# Substitutions in a minibinder directed at a Serendipita SET domain protein

The target is a SET domain-containing protein from the fungus Serendipita, and the sequence used may represent only one domain of it. The site considered here combines β-strand segments with their neighbouring loops.

Target sequence: MGRVPKNWPNDIQYIENPVYHSSVPSNGMALLKSAQPNERGITVMASPSEKWTHIERISTTGHPACGQLGLFASKKIPPHTMVLWYLGQVHGESRNSSDYDLSLIKTSDGINIGVDAQFQGNEARCLNDYRGIAERPNAVFKEGRTERGELRMSVWTGSKAVIKGQELLVSYGKGWWSARRTEAQQEA

Starting sequence of the 66-residue binder: MRTIRIRLRRDPQTNNLTAYPLEGDVTDDDLRAIYAYVGARAEDFRAYLRRNGPETVIEVPVRDPN

A model of the two together, with the target as the first chain:
Amino acid sequence: MGRVPKNWPNDIQYIENPVYHSSVPSNGMALLKSAQPNERGITVMASPSEKWTHIERISTTGHPACGQLGLFASKKIPPHTMVLWYLGQVHGESRNSSDYDLSLIKTSDGINIGVDAQFQGNEARCLNDYRGIAERPNAVFKEGRTERGELRMSVWTGSKAVIKGQELLVSYGKGWWSARRTEAQQEA
Amino acid sequence: MRTIRIRLRRDPQTNNLTAYPLEGDVTDDDLRAIYAYVGARAEDFRAYLRRNGPETVIEVPVRDPN
Repeated sequence: MGRVPKNWPNDIQYIENPVYHSSVPSNGMALLKSAQPNERGITVMASPSEKWTHIERISTTGHPACGQLGLFASKKIPPHTMVLWYLGQVHGESRNSSDYDLSLIKTSDGINIGVDAQFQGNEARCLNDYRGIAERPNAVFKEGRTERGELRMSVWTGSKAVIKGQELLVSYGKGWWSARRTEAQQEA
Repeated sequence: MRTIRIRLRRDPQTNNLTAYPLEGDVTDDDLRAIYAYVGARAEDFRAYLRRNGPETVIEVPVRDPN
């Protein structure tokens, strides 16, 4: 489906495939498009089997992202389920000003390749951290390769199902929280 | 055009498919072809393996190395 989802922000381009920025070096492109054999075989990660989620504006007082968007289960999502890809602009730059940049892979000569959903992305950019909302995350990021061998970031449920209407919540890294703690009031 | 035999296995928890090449001389291009072949048929393979057991052997067409 090429249509923009309900509630999608006007100023963000909705994309259905990664957009590759010119900053990705040629050895980075090779890593992104090359399946890497290992001793135990190769895993073909399927696309999501269904449309599992939708975005909603958060109105809950006390939610750290109140007034912003979150990602919610449209139906019960079983454990260990591939929910959706995290799509954005794939780049080899520093994107320190972006709140939507995830590390994807590092080249042998030290270039970090990220996927940045600040201006272009899909519903996965609306995932919030679990802190201040729940005791633990109910979703995780996993890198994986599509059926064509293309490396992407993906979102999976963990060992418990996510019930209809429940927000999907991840754990962002420690460094991200340290920077945010300085600027934002932490729940006391 | 040649074929590579693979053992194809379904993980019952994640539903991911894992391909184990049964030949020794598998190139990066061969791996891309295996990914594409299995991915395009993933739901059919999953249904088959759910009914018939956790793994099977299939032949996947790949490009000649020249």

All structures and effects described here are computed rather than measured, with each design assessed at its predicted interface. Each variant is made from, and compared with, the template, meaning the best design so far. The first template is the starting design, which the modelling cannot place on the target with confidence.

## 1. Asn16 to Ile

Once the Asn16 to Ile variant is considered, binding is expected to decrease relative to the template. The substitution replaces a polar amide in the binder's second strand with a branched hydrocarbon. Neither design docks reliably, so contacts cannot explain the decline, and Asn16 stays.

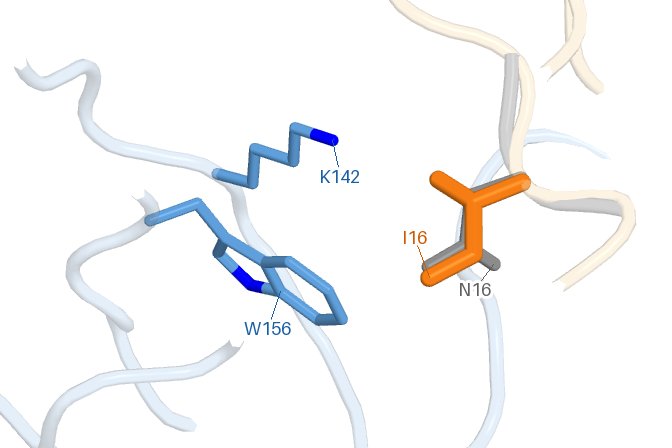
Asn16 to Ile near target Lys142 and Trp156, with the old binder laid onto the new pose, the old side chain gray, the new one orange and target residues blue. Throughout, dashed lines are the polar contacts of just the one model drawn; the discussion ignores those that don't recur across predictions.

## 2. Leu31 to Gln

Predicted binding after Leu31 to Gln is reduced. Glutamine puts a polar group at a hydrophobic position in the binder's first helix. This may sacrifice useful nonpolar surface, but the placement is too uncertain to tell. Leucine is retained.

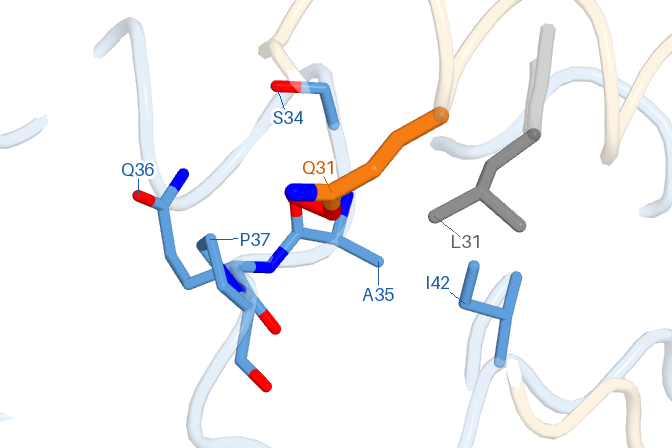
Leu31 to Gln, with target Ser34, Ala35, Gln36, Pro37 and Ile42.

## 3. Gln13 to Asp

The binder's Gln13 is changed to Asp, and the computed outcome is a decline in binding. This loop residue becomes shorter and negatively charged, with no dependable pose before or after. The template is unchanged.

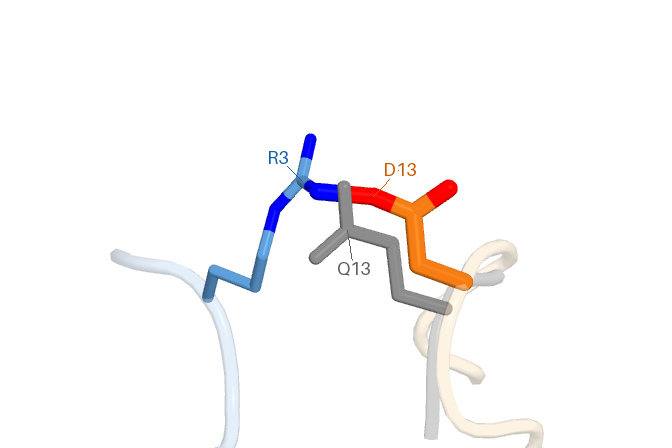
Gln13 to Asp near target Arg3, with the old binder laid onto the new pose.

## 4. Asn16 to Ser

With Asn16 to Ser, binding is expected to fall below that of the template. Serine keeps this strand position polar but shortens its reach. Both replacements fare worse than asparagine, which is kept, although the unresolved docking leaves the reason open.

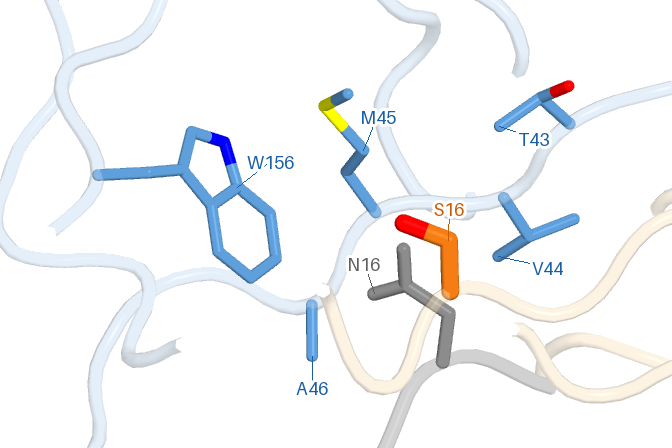
Asn16 to Ser, with target Thr43, Val44, Met45, Ala46 and Trp156.

## 5. Ala19 to Pro

Modelled binding after Ala19 to Pro is weaker. Proline lacks a backbone amide hydrogen and generally fits poorly in a β-strand, so it may disturb the binder's second strand. No trustworthy pose is available to support this inference, and the variant is set aside.

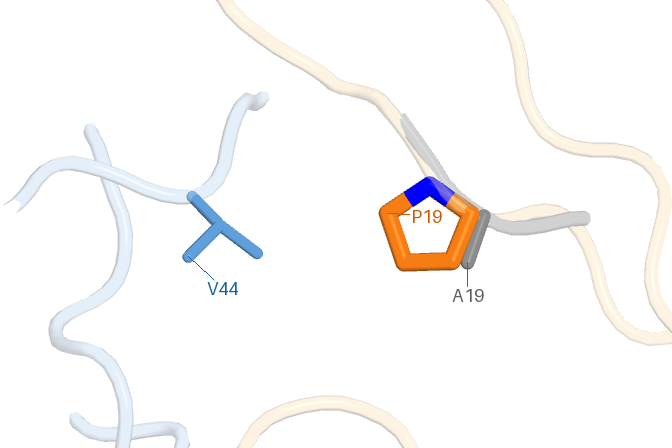
Ala19 to Pro near target Val44, with the old binder laid onto the new pose.

## 6. Arg32 to Lys and Arg46 to Met

Arg32 is changed to Lys and Arg46 to Met, and the predicted result is a decline. Both lie in the first helix, where lysine preserves a positive charge and methionine removes one. The binder still has no settled placement, and the effects cannot be separated. Neither substitution is kept.

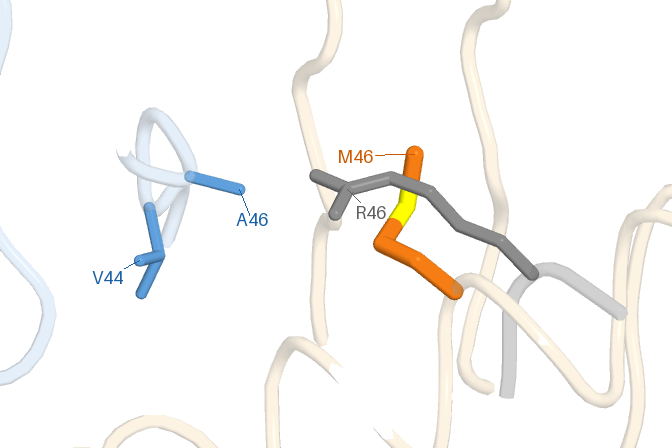
Arg46 to Met, with target Val44 and Ala46.

## 7. Ala40 to His and Arg46 to Tyr

When Ala40 to His is combined with Arg46 to Tyr, binding is expected to decrease. The first helix gains aromatic rings, but the pose remains uncertain. Loss of the binder's Arg46 is shared with the previous variant and might matter, although neither isolates it. The template stands.

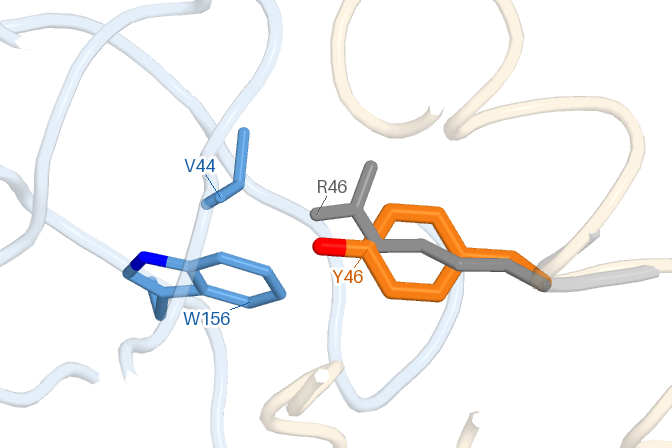
Arg46 to Tyr near target Val44 and Trp156, with the old binder laid onto the new pose.

## 8. Gly39 to Asp

Binding after Gly39 to Asp is predicted to be reduced. A charged side chain now occupies a position in the first helix that previously had none. No reliable interface emerges to explain the result, and glycine remains.

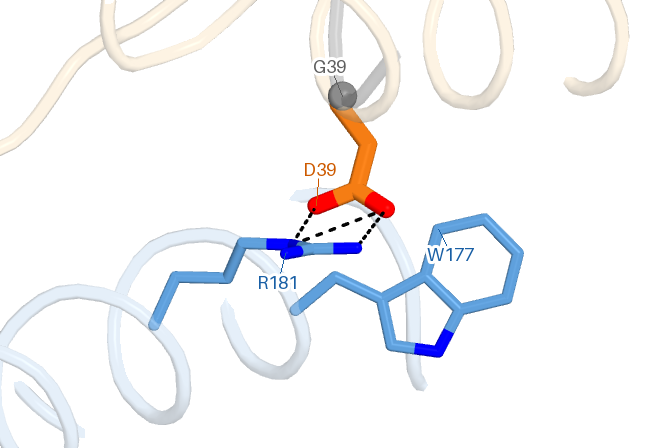
Gly39 to Asp near target Trp177 and Arg181, with the old binder laid onto the new pose.

## 9. Gln13 to Arg and Ala19 to Gly

Gln13 is changed to Arg and Ala19 to Gly, and the computed outcome is a large improvement. The binder now adopts a well-defined pose. Its loop residue Arg13 rests against target His80, while Gly19 in the second strand forms a main-chain hydrogen bond with target Ile42.

Removing the alanine methyl group may let the strands approach closely enough to pair, and the long arginine side chain may add contact nearby. Because the substitutions arrive together, neither can be credited alone. Both enter the new template.

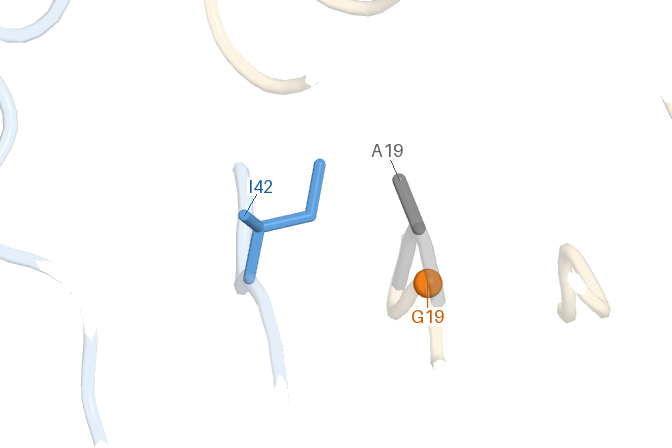
Ala19 to Gly, with target Ile42.

## 10. Gly39 to Pro

For the Gly39 to Pro variant, binding is expected to drop sharply. The glycine only grazes target Glu147, whereas proline lies against target Ile42, Val44 and Glu147. Elsewhere, binder Asn16 gains contact with target Trp156, and binder Tyr35 with target Gln36 and the Gly41 backbone. However, binder Thr18 and Tyr35 both lose their hold on target Thr43, including the tyrosine's hydrogen bond.

Proline probably distorts the helix and shifts the interface. As aspartate also fared worse here, the position may simply have little room for a side chain. Gly39 is retained.

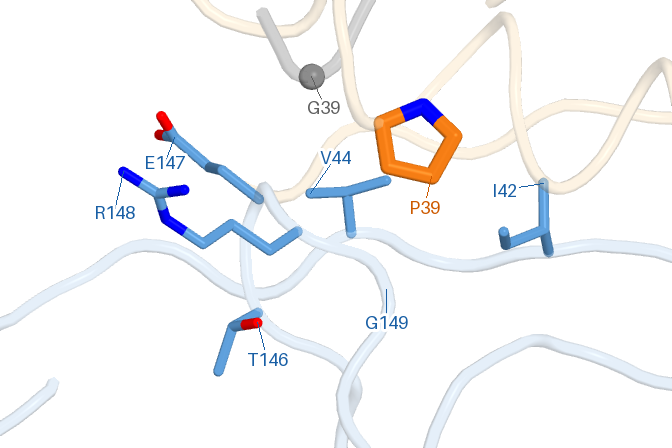
Gly39 to Pro, with target Ile42, Val44, Thr146, Glu147, Arg148 and Gly149.

## 11. Tyr20 to His

Predicted binding after Tyr20 to His is improved. In the binder's second strand, tyrosine leans against target Arg40. Histidine keeps that contact and adds a hydrogen bond to the Arg40 backbone. The smaller ring, with its polar nitrogens, plausibly suits the exposed main chain of this target loop. His20 is carried forward.

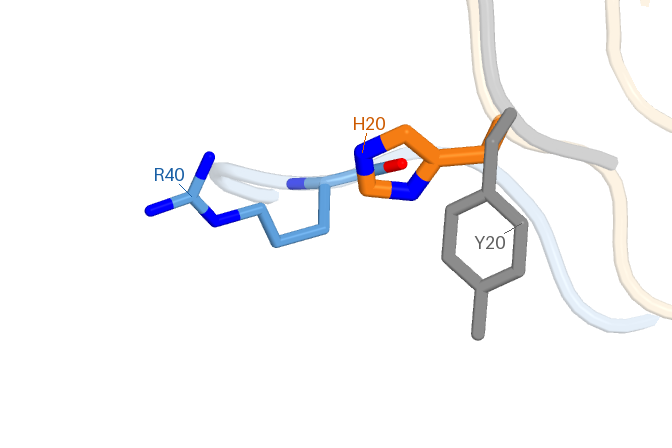
Tyr20 to His, with target Arg40.

## 12. Leu17 to Ile

Leu17 is changed to Ile, and the modelled outcome is a steep decline. Either residue pairs through its backbone with target Val44, so the losses appear away from this strand position. Binder Tyr35 gives up its hydrogen bonds to the backbone of target Arg145 and Thr146, and binder Ala42 separates from target Glu147. Branching closer to the main chain may alter how the binder's strand supports its helix. Leu17 stays.

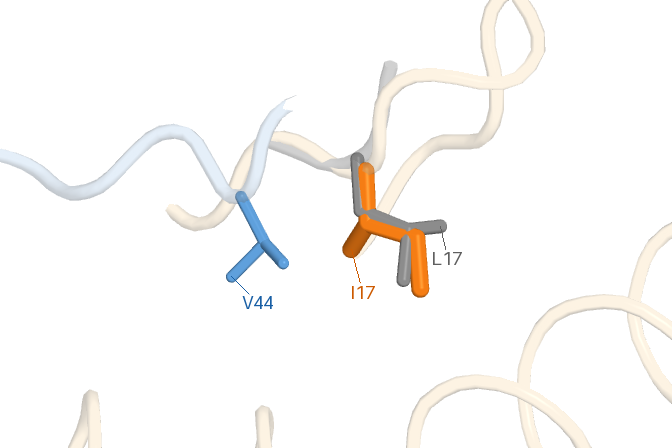
Leu17 to Ile, with target Val44.

## 13. Tyr35 to His

Once Tyr35 to His is introduced, binding is expected to increase. This residue of the first helix sits between two segments of the target. Tyrosine contacts target Ala35, Ile42, Thr43, Val44 and Gly149, and hydrogen-bonds to the backbone of Thr43, Arg145 and Thr146.

Histidine gives up Ala35 and Thr43, lies against Ile42, Val44, Arg145 and Gly149, and bonds to the backbone of Thr146 and Gly149. Binder Leu31 also comes into contact with target Ile42. A compact polar ring seems to fit this mixture of hydrocarbon and main-chain groups better, perhaps letting the helix settle closer. His35 joins the template.

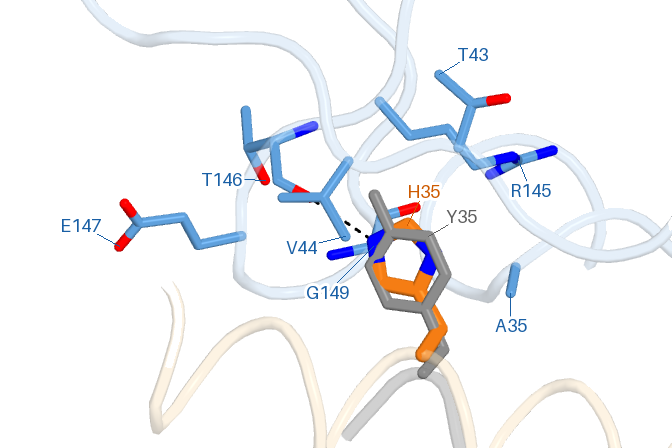
Tyr35 to His, with target Ala35, Thr43, Val44, Arg145, Thr146, Glu147 and Gly149.

## 14. Leu17 to Phe

Computed binding after Leu17 to Phe is greatly reduced. Phenylalanine preserves the main-chain bond to target Val44 and adds packing against it. Yet binder Thr18 parts from target Thr43, and binder Arg46 loses its hydrogen bond to the Val44 backbone. Since both isoleucine and phenylalanine disturb other contacts, leucine's particular shape appears to matter more than hydrophobicity alone, and it is kept.

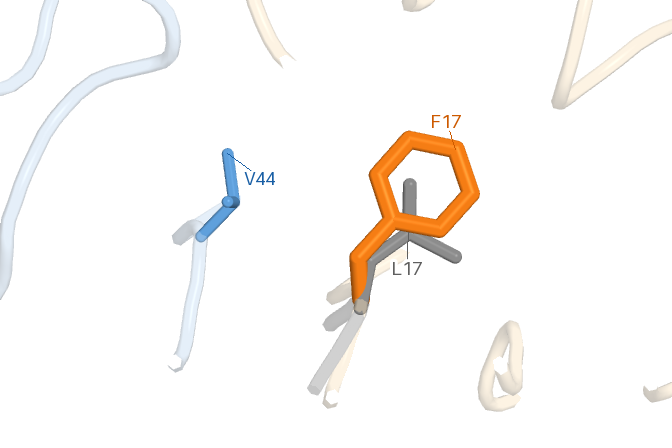
Leu17 to Phe, with target Val44.

## 15. Gly19 to Ile and His20 to Gln

Gly19 is changed to Ile and His20 to Gln, and the predicted outcome is a large decline. Ile19 maintains the main-chain bond to target Ile42 and adds contact with Val44. Gln20 only brushes target Arg40 and Gly41, as His20 does in the current template.

The surrounding interface rearranges. Binder Thr18 moves from target Thr43 to Gly41, while binder Asn16 meets target Thr43 and binder Arg46 meets target Ala46. In the helix, Leu31 loses target Gly41 and His35 loses target Ile42. Crowding at position 19 is a plausible cause, but the glutamine may contribute. Neither substitution is adopted.

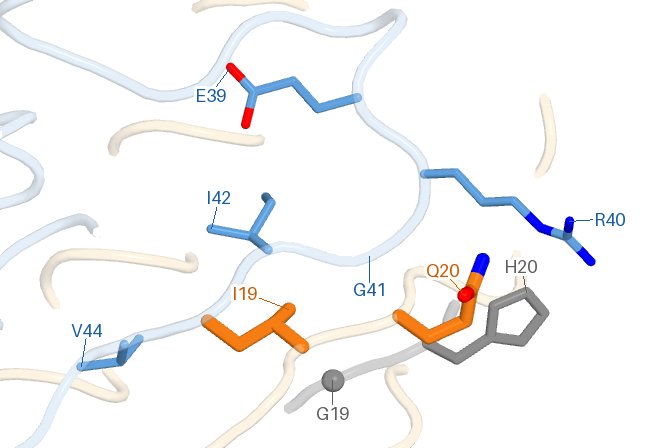
Gly19 to Ile and His20 to Gln, with target Glu39, Arg40, Gly41, Ile42 and Val44.

## 16. Arg13 to His

With Arg13 to His, binding is expected to stay about level with the template. Both side chains rest against target His80, suggesting that this loop contact does not specifically require arginine's length or charge. Arg13 remains.

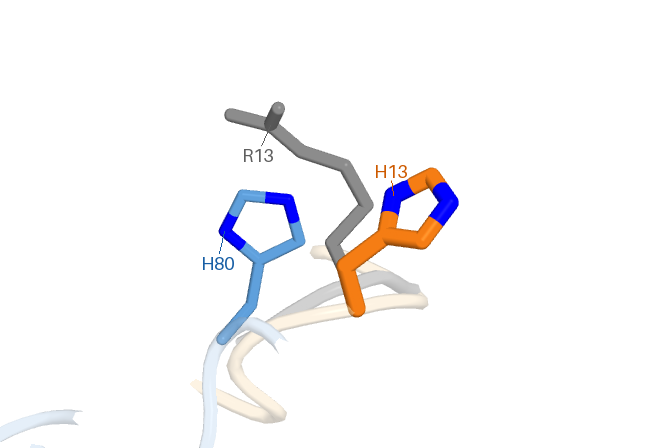
Arg13 to His, with target His80.

## The final design and the target's preferences

The best design is the variant from section 13, carrying Gln13 to Arg, Ala19 to Gly, Tyr20 to His and Tyr35 to His. It has a confidently modelled interface and is predicted to bind far better than the starting design.

Final sequence: MRTIRIRLRRDPRTNNLTGHPLEGDVTDDDLRAIHAYVGARAEDFRAYLRRNGPETVIEVPVRDPN

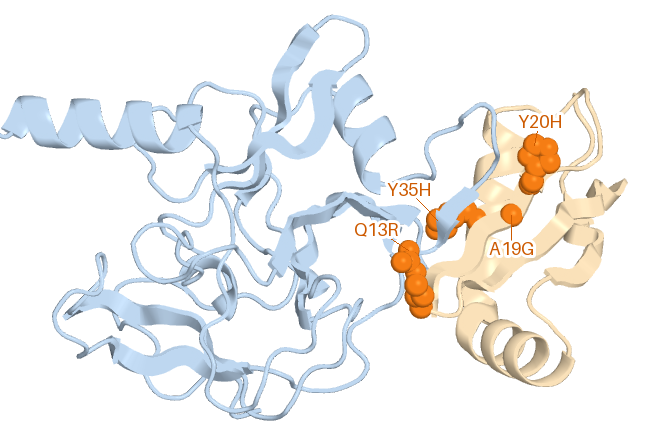
The whole final complex, with the target pale blue, the binder pale orange and side chains that differ from the start shown as orange spheres.

The predictions favor a binder strand that pairs with the target strand running from Ile42 to Val44. Binder Leu17 and Gly19 supply the main-chain bonds, with Thr18 against target Thr43 and Asn16 bonded to the backbone of target Ala46. Leucine is preferred at 17, histidine over tyrosine at 20, and apparently a minimal residue at 19. In the preceding loop, Thr14 meets target Trp156, and either arginine or histidine at 13 serves against target His80.

Along the binder's helix, the nonpolar Leu31, Ile34 and Val38 cover target Ile42, with Val38 also reaching Val44. Position 35 favors a compact hydrogen-bonding ring directed at the backbone of target Thr146 and Gly149. Binder Arg46 bonds to the target Val44 backbone and forms a salt bridge with target Glu147, which supports keeping a long, positive side chain there. Binder Glu43 places a like charge near Glu147, a possible weakness that remains untested.

The predictions disfavor proline at binder positions 19 and 39, aspartate at 13 and 39, glutamine at 31, and isoleucine or serine at 16, although most of these comparisons lack a reliable pose. They also argue against reshaping Leu17 or adding bulk along the paired strand, where new local contact comes with losses elsewhere in the interface.